# A nanobody against antibiotic biosynthesis monooxygenase

Target, an antibiotic biosynthesis monooxygenase from Pseudomonadota: MTLHAFATITPKPAHFDDARAAICNIVQRTRDETGCLAFNLLENRDQGTLHLSENWADRPALDAHYAKDYTKEVFAQYEDWLAEPVAITFMQAVEVA

Starting nanobody: EVQLVESGGGLVQPGGSLRLSCAASGFLSDFNATAWYRQAPGKGRELVAGIIIKVITEYADSVKGRFTISRDNAKNTLYLQMNSLRPEDTAVYYCAADYGFLADVDNIDHWGQGTLVTVSS

The predicted pose of the binder on its target:
């Protein structure tokens, strides 16, 4: 079953650009992963948040992404940079005629 | 074998609060995911809240804004703060630890024994 996920990343204000750069650095590699159907980084500087709109072929594809060394490095940096944990929400596609 | 022991369940009125705790015999930080699941009578186990790779949280839609998962690595304890409780939150709540990422409830590596939460007037 394909997965649609939306993640909200809330960095500490002093680390917004650091958190943004860390994700920017892995976007293309993530898009190249087997089972990555979409991986789009969005920002709202007025609110100080970053967002990821993600689509994965299945849950194992997402798990493989979490296991990548470059993904783990981002999460290790995020331990010090985030104001709150990354919030992820899984959603269903709405069929449009 | 890692053992997980839940506590903090009980009877509470609608609108009330409870805090669940899960103590582990092994280090929770060794797992990629730690989570709370629940099972209402006659239903399967469903994810309530999870922490994945320390920095990602996931919540069931039905509990967002009311429940908060947290982990204290120094105390090796996983918590679930449950506020604004509703009768439909009545279930046995299970602590889980997984070397994977919570992909399939049938493949979770370790479960606690469960703690009963009853929300009733």
């Amino acid at each position: 079953m394909t997965l649609h996920a939306f993640a909200t990343i809330t960095p500490k204000p002093a680390h917004f650009d650091d958190a943004r750069a860390a994700i920017c650095n892995i976007v293309q590699r993530t898009r190249d992963e087997t089972g990555c159907l979409a991986f789009n980084l969005l920002e709202n500087r007025d609110q100080g948040t970053l967002h990821l709109s993600e689509n994965w072929a299945d849950r194992p594809a997402l798990d493989a992404h979490y296991a990548k060394d470059y993904t783990k490095e981002v999460f290790a940096q995020y331990e010090d940079w985030l104001a709150e944990p990354v919030a992820i929400t899984f959603m269903q596609a709405v069929e449009v005629a | 074998e890692v053992q997980l022991v839940e506590s903090g369940g009980g009877l509470v009125q609608p609108g009330g609060s409870l805090r669940l705790s899960c103590a582990a015999s092994g280090f929770l930080s060794d797992f990629n995911a730690t989570a709370w699941y629940r099972q209402a009578p006659g239903k399967g186990r469903e994810l309530v809240a999870g922490i994945i790779i320390k920095v990602i949280t996931e919540y069931a839609d039905s509990v967002k804004g009311r429940f908060t998962i947290s982990r204290d690595n120094a105390k090796n304890t996983l918590y679930l703060q449950m506020n604004s409780l509703r009768p439909e939150d009545t279930a046995v709540y299970y602590c889980a630890a997984d070397y994977g990422f919570l992909a399939d409830v049938d493949n979770i590596d370790h479960w606690g024994q469960g703690t009963l939460v009853t929300v009733s007037s």

The target site combines a helical surface, including R59, D63, Y66, F75 and E79, with a strand running from V86 to F90. The binder's CDR2 pairs with that strand and rests against the helices, while CDR3 lies beside target R59 and D63. Numbering is sequential along each chain and follows no antibody scheme.

All structures and effects on binding here are computed, not measured. Mutations are always in the binder, and each mutant is compared with the parent sequence, the best design up to that point.

## The CDR2 and CDR3 loops

Q: Could V55I+F101P weaken the interaction with the target?

A: Yes, it is predicted to weaken it. In the parent sequence, V55 nestles against target F75, Y78 and E79, while F101 covers target D63, Y66 and A67. The mutant cannot be placed reliably. Proline removes the aromatic ring and restricts the backbone, a plausible cost, though the larger isoleucine may also contribute.

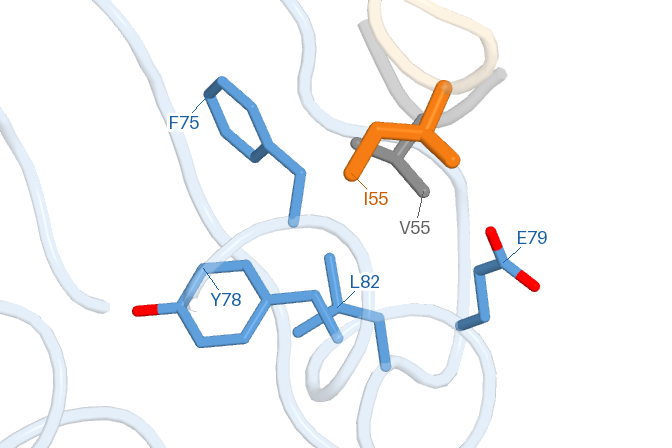
V55I near target F75, Y78, E79 and L82, with the old side chain gray, the new one orange and target residues blue. Each close-up shows one of several predicted models, with close polar atoms joined by dashes; only those that persist from model to model count as bonds in the text.

Q: What is the binding consequence of I52D+Y59E?

A: Reduced binding is predicted. Binder I52 leans on target Y66, whereas binder Y59 has no consistent partner. No dependable complex emerges for the mutant. Replacing hydrocarbon with a charge beside an aromatic ring may be costly, but the two mutations cannot be separated.

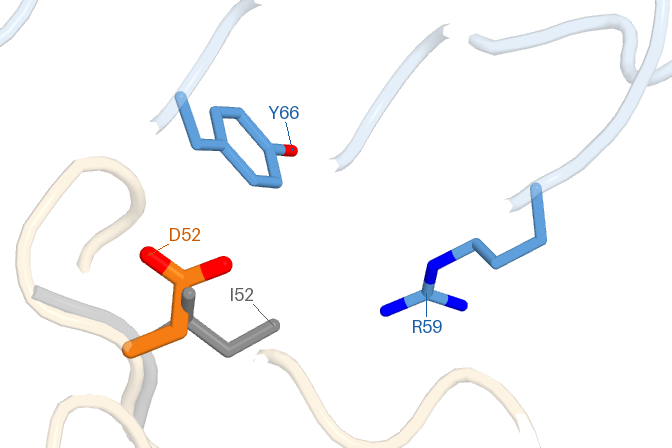
I52D, overlaid on the parent's pose, with target R59 and Y66.

Q: Is F101W+A103W worth pursuing for binding?

A: No, it is expected to bind worse. F101 already sits against the helix, and A103 just grazes target R59 and D63. Two tryptophans may overcrowd this patch, although the mutant's position is too uncertain to show it.

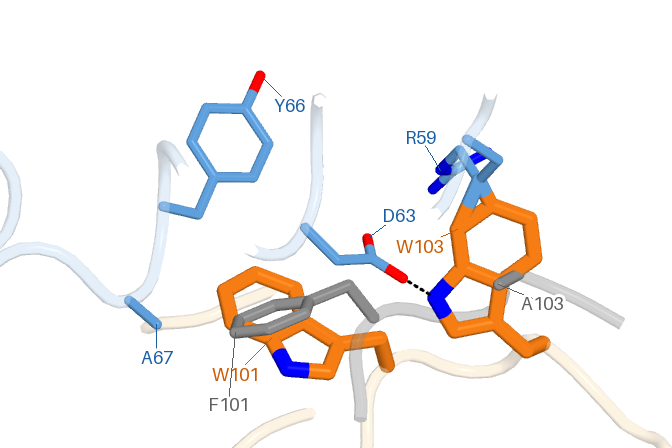
F101W+A103W beside target R59, D63, Y66 and A67.

Q: Does E58I+L102D weaken or strengthen the association?

A: It weakens it in the model. E58 forms a salt bridge with target R59 and lies against target I88 and F90; L102 makes no lasting contact. Isoleucine cannot keep the bridge, and aspartate adds a charge to CDR3. Without a trustworthy pose, the cause stays open.

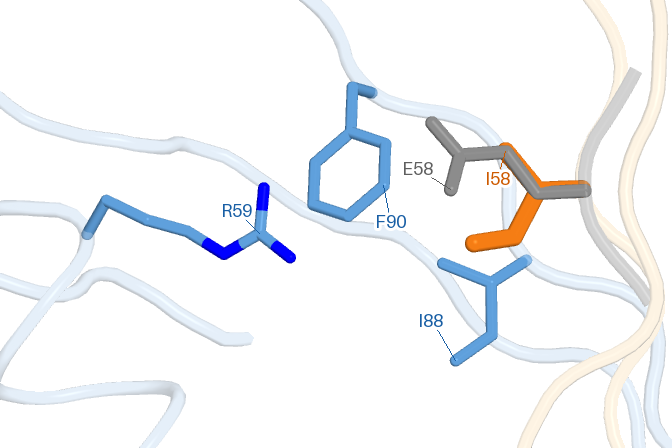
E58I with target R59, I88 and F90.

Q: What is the verdict on K54N+V55Y: tighter, looser or the same binding?

A: Looser, by prediction. K54 touches target E79, and V55 fits against the helix while its backbone hydrogen-bonds to target V86. The mutant has no clear placement. Tyrosine may be too bulky to allow both interactions, and shortening K54 could also matter.

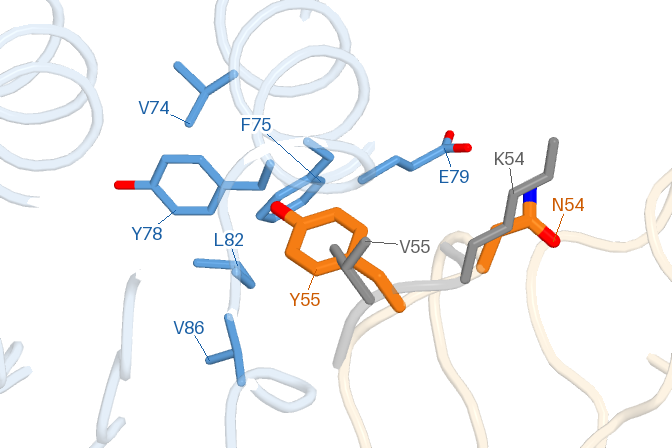
K54N+V55Y, overlaid on the parent's pose, with target F75, Y78, E79 and V86.

## Around target Y66 and F75

Q: If you try I53L, what outcome for binding do you anticipate?

A: A large predicted improvement. I53 contacts target Y66 and F75; leucine keeps both and also reaches target K72. The two side chains are the same size, but leucine branches farther from the backbone, which probably suits this surface better. I53L joins the parent sequence.

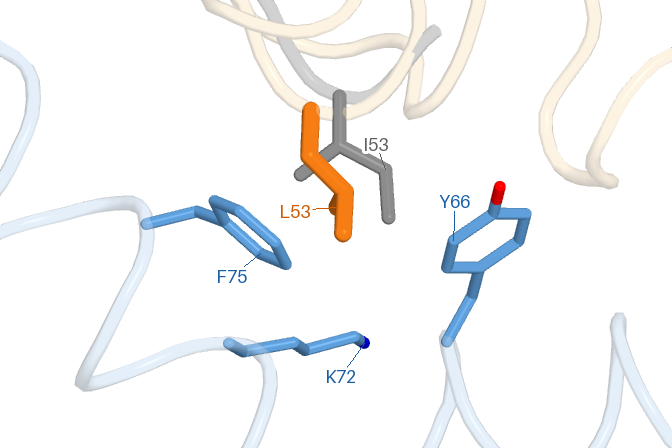
I53L among target Y66, K72 and F75.

Q: Could L53V weaken the interaction?

A: Yes, the model has it much weaker. Valine retains target F75 but loses Y66 and K72, and binder K54 leaves target E79. Binder E58 gains a contact with target I88, evidently too little to compensate. Valine seems too short to span both aromatic rings.

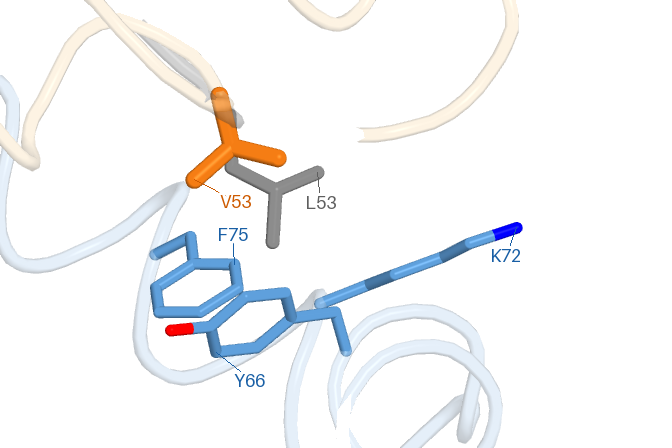
L53V among target Y66, K72 and F75.

Q: How would you summarise the effect of N32M+I52L on binding?

A: Computed binding is sharply reduced. Position 32 only brushes target K72 before and after, and position 52 stays on target Y66. The contacts do not explain this result.

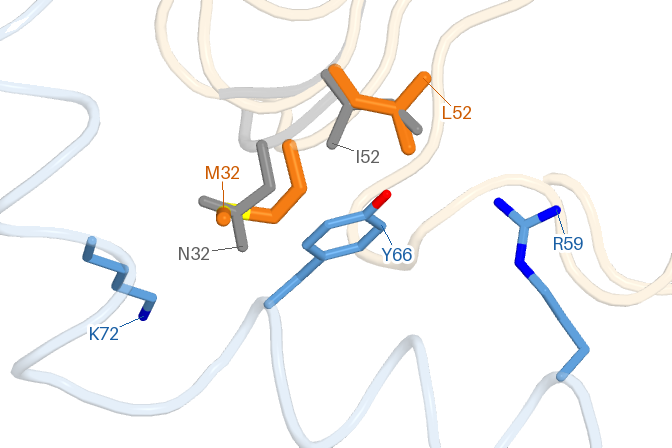
N32M+I52L with target R59, Y66 and K72.

## The paired strand and its neighbouring helices

Q: Is T57H+E58L worth pursuing for binding?

A: Yes, it is predicted to bind better. H57 keeps the contact with target P85 and the backbone pairing with V86 and I88, though threonine's extra hydrogen bond to V86 goes. L58 gives up the salt bridge and only skims target I88 and F90. Binder A103 settles against target R59, while I52 leaves target Y66. These shifts do not readily explain the gain, but they suggest that the salt bridge is dispensable. Both mutations are carried forward.

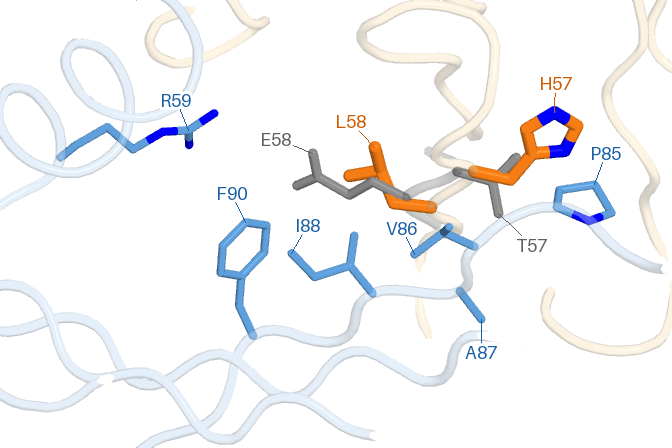
T57H+E58L with target R59, P85, V86, I88 and F90.

Q: Does I56T+L102F weaken or strengthen the association?

A: It is predicted to weaken it greatly. I56 bridges target Y66 and F75 in the helices and V86 and I88 in the strand; threonine holds only the strand pair. Binder L53 loses target Y66 and K72, and K54 loses target E79, although positions 52, 58 and 59 of the binder gain contacts. F102 remains peripheral, so the smaller, polar residue at 56 is the likelier cause.

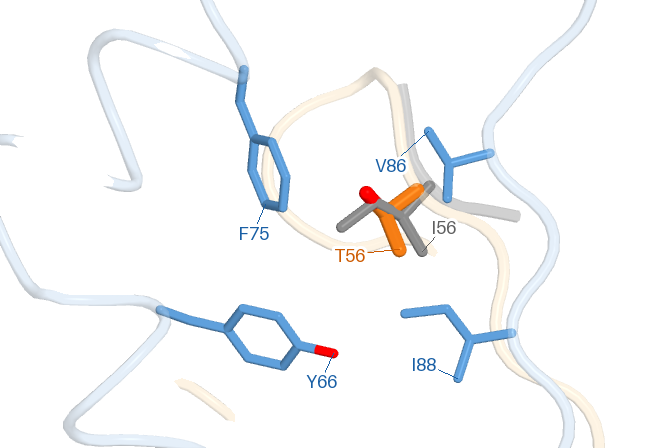
I56T among target Y66, F75, V86 and I88.

Q: Is binding tighter, looser or the same with L53W+I56Y?

A: Far looser in the model, with no reliable bound arrangement. L53 and I56 share target Y66 and F75, and two large rings probably cannot fit where these aliphatic side chains sit.

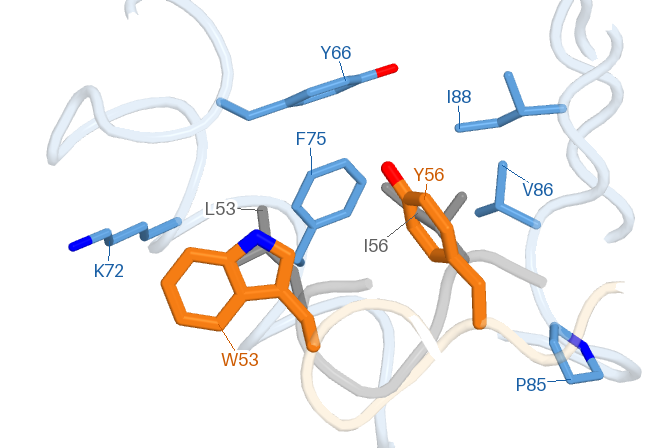
L53W+I56Y with target Y66, K72, F75, V86 and I88.

Q: What would you anticipate from I56W+F101S?

A: A steep decline in predicted binding. I56 and F101 both touch target Y66 in the parent sequence, and the mutant's pose is unresolved. Tryptophan may overfill one space while serine leaves the other empty.

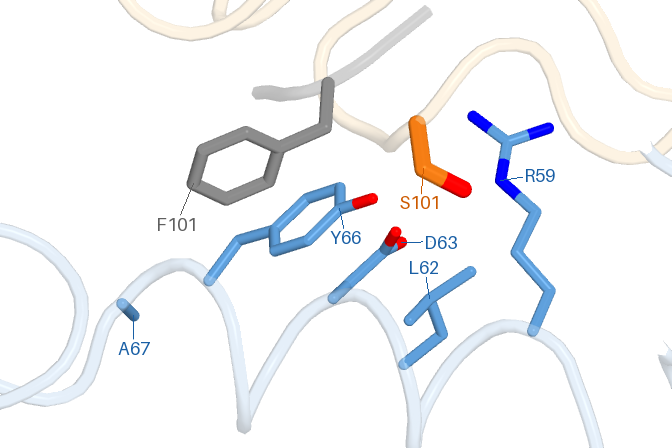
F101S with target R59, D63, Y66 and A67.

Q: Could I56Y+H57V weaken the interaction?

A: Yes, a large loss is expected. The parent's I56 sits among four hydrophobic target side chains, and H57 continues the backbone pairing. The mutant cannot be positioned with confidence. Valine generally suits strands, so suspicion falls on tyrosine's bulk, though neither mutation is tested alone.

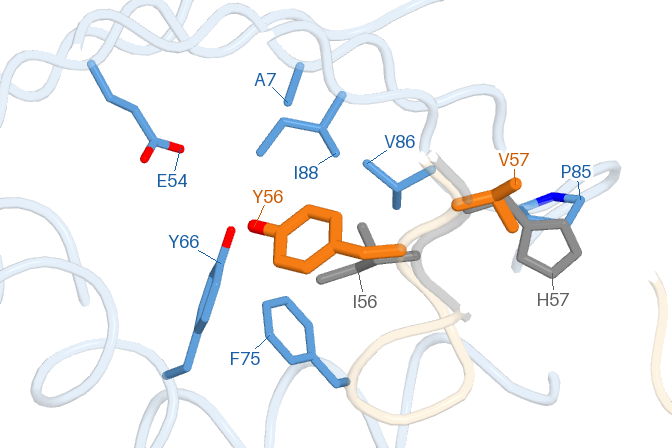
I56Y+H57V with target Y66, F75, P85, V86 and I88.

Q: What is the binding consequence of L53Y?

A: Greatly reduced binding is predicted. Tyrosine keeps target K72 and F75 but trades packing against target Y66 for a hydrogen bond to its backbone. Binder I56 loses its side-chain contact with target V86, while binder I52, L58 and Y59 gain contacts. The larger ring seems to shift CDR2 into a poorer fit despite the added hydrogen bonding.

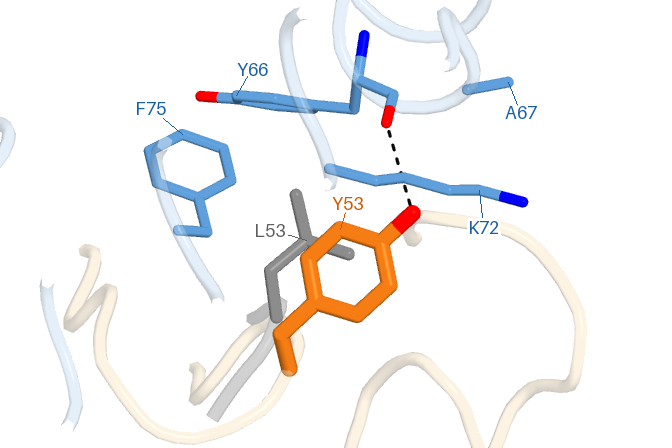
L53Y with target Y66, A67, K72 and F75.

Q: Is I56N+F101M worth pursuing for binding?

A: No, it is modelled as binding far worse, with no convincing pose. Asparagine puts an amide where I56 meets hydrophobic partners, and methionine replaces the flat ring beside target Y66 with a flexible chain. Either could be responsible.

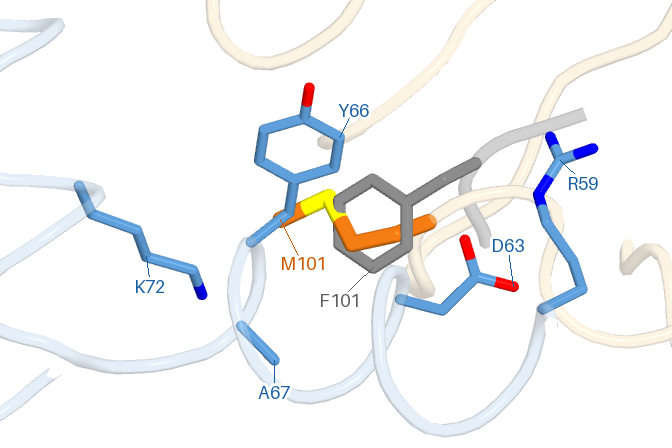
F101M with target R59, D63, Y66 and A67.

Q: Does L58D+A103G weaken or strengthen the association?

A: It is predicted to strengthen it. D58 rests against target I88 and F90, which leucine only skims. G103 eases away from target R59, and binder I52 regains target Y66. Smaller residues may let the loops seat more closely, but neither mutation can be credited alone. Both are kept.

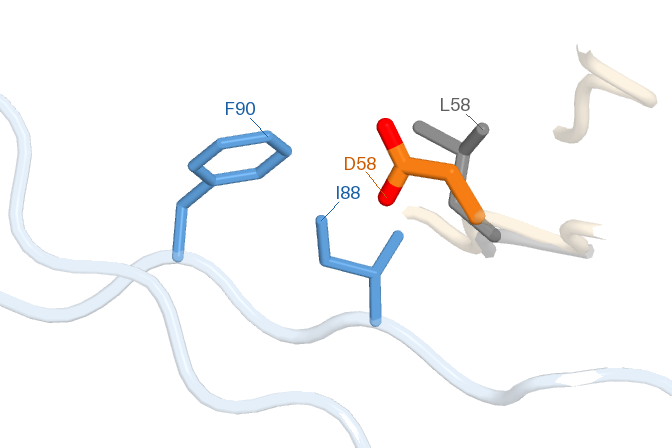
L58D beside target I88 and F90.

## The whole interface

The best design carries I53L+T57H+E58D+A103G relative to the start. It has a confidently modelled interface and is predicted to bind far better.

Its sequence: EVQLVESGGGLVQPGGSLRLSCAASGFLSDFNATAWYRQAPGKGRELVAGIILKVIHDYADSVKGRFTISRDNAKNTLYLQMNSLRPEDTAVYYCAADYGFLGDVDNIDHWGQGTLVTVSS

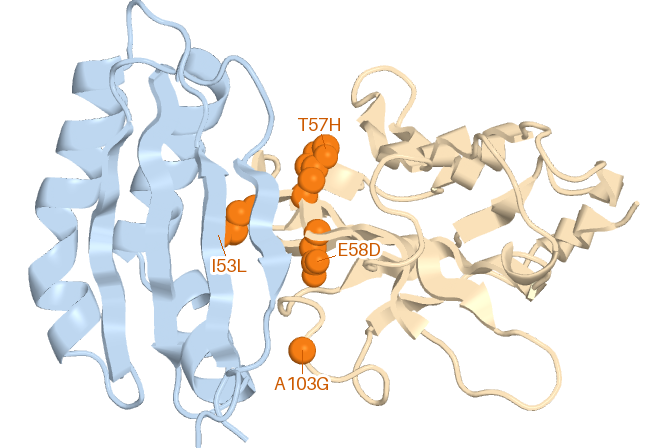
The final complex, with the target pale blue, the binder pale orange and side chains that differ from the start as orange spheres.

The predictions favor a CDR2 that pairs with target V86 and I88 through the backbone at 55 and 57, while laying medium-sized aliphatic side chains against target Y66 and F75. The clearest preference is at binder position 53, where leucine far outperforms isoleucine, valine and tyrosine.

They also favor keeping binder I52, V55, I56 and the aromatic F101, although that evidence comes from double mutants. Histidine at 57, aspartate at 58 and glycine at 103 work in combination, with no salt bridge to target R59 required.

What they disfavor is bulky rings at 53, 55 or 56, polar or charged residues at 52 or 56, and replacement of F101. Every mutant containing such a mutation is predicted to bind worse than its parent sequence.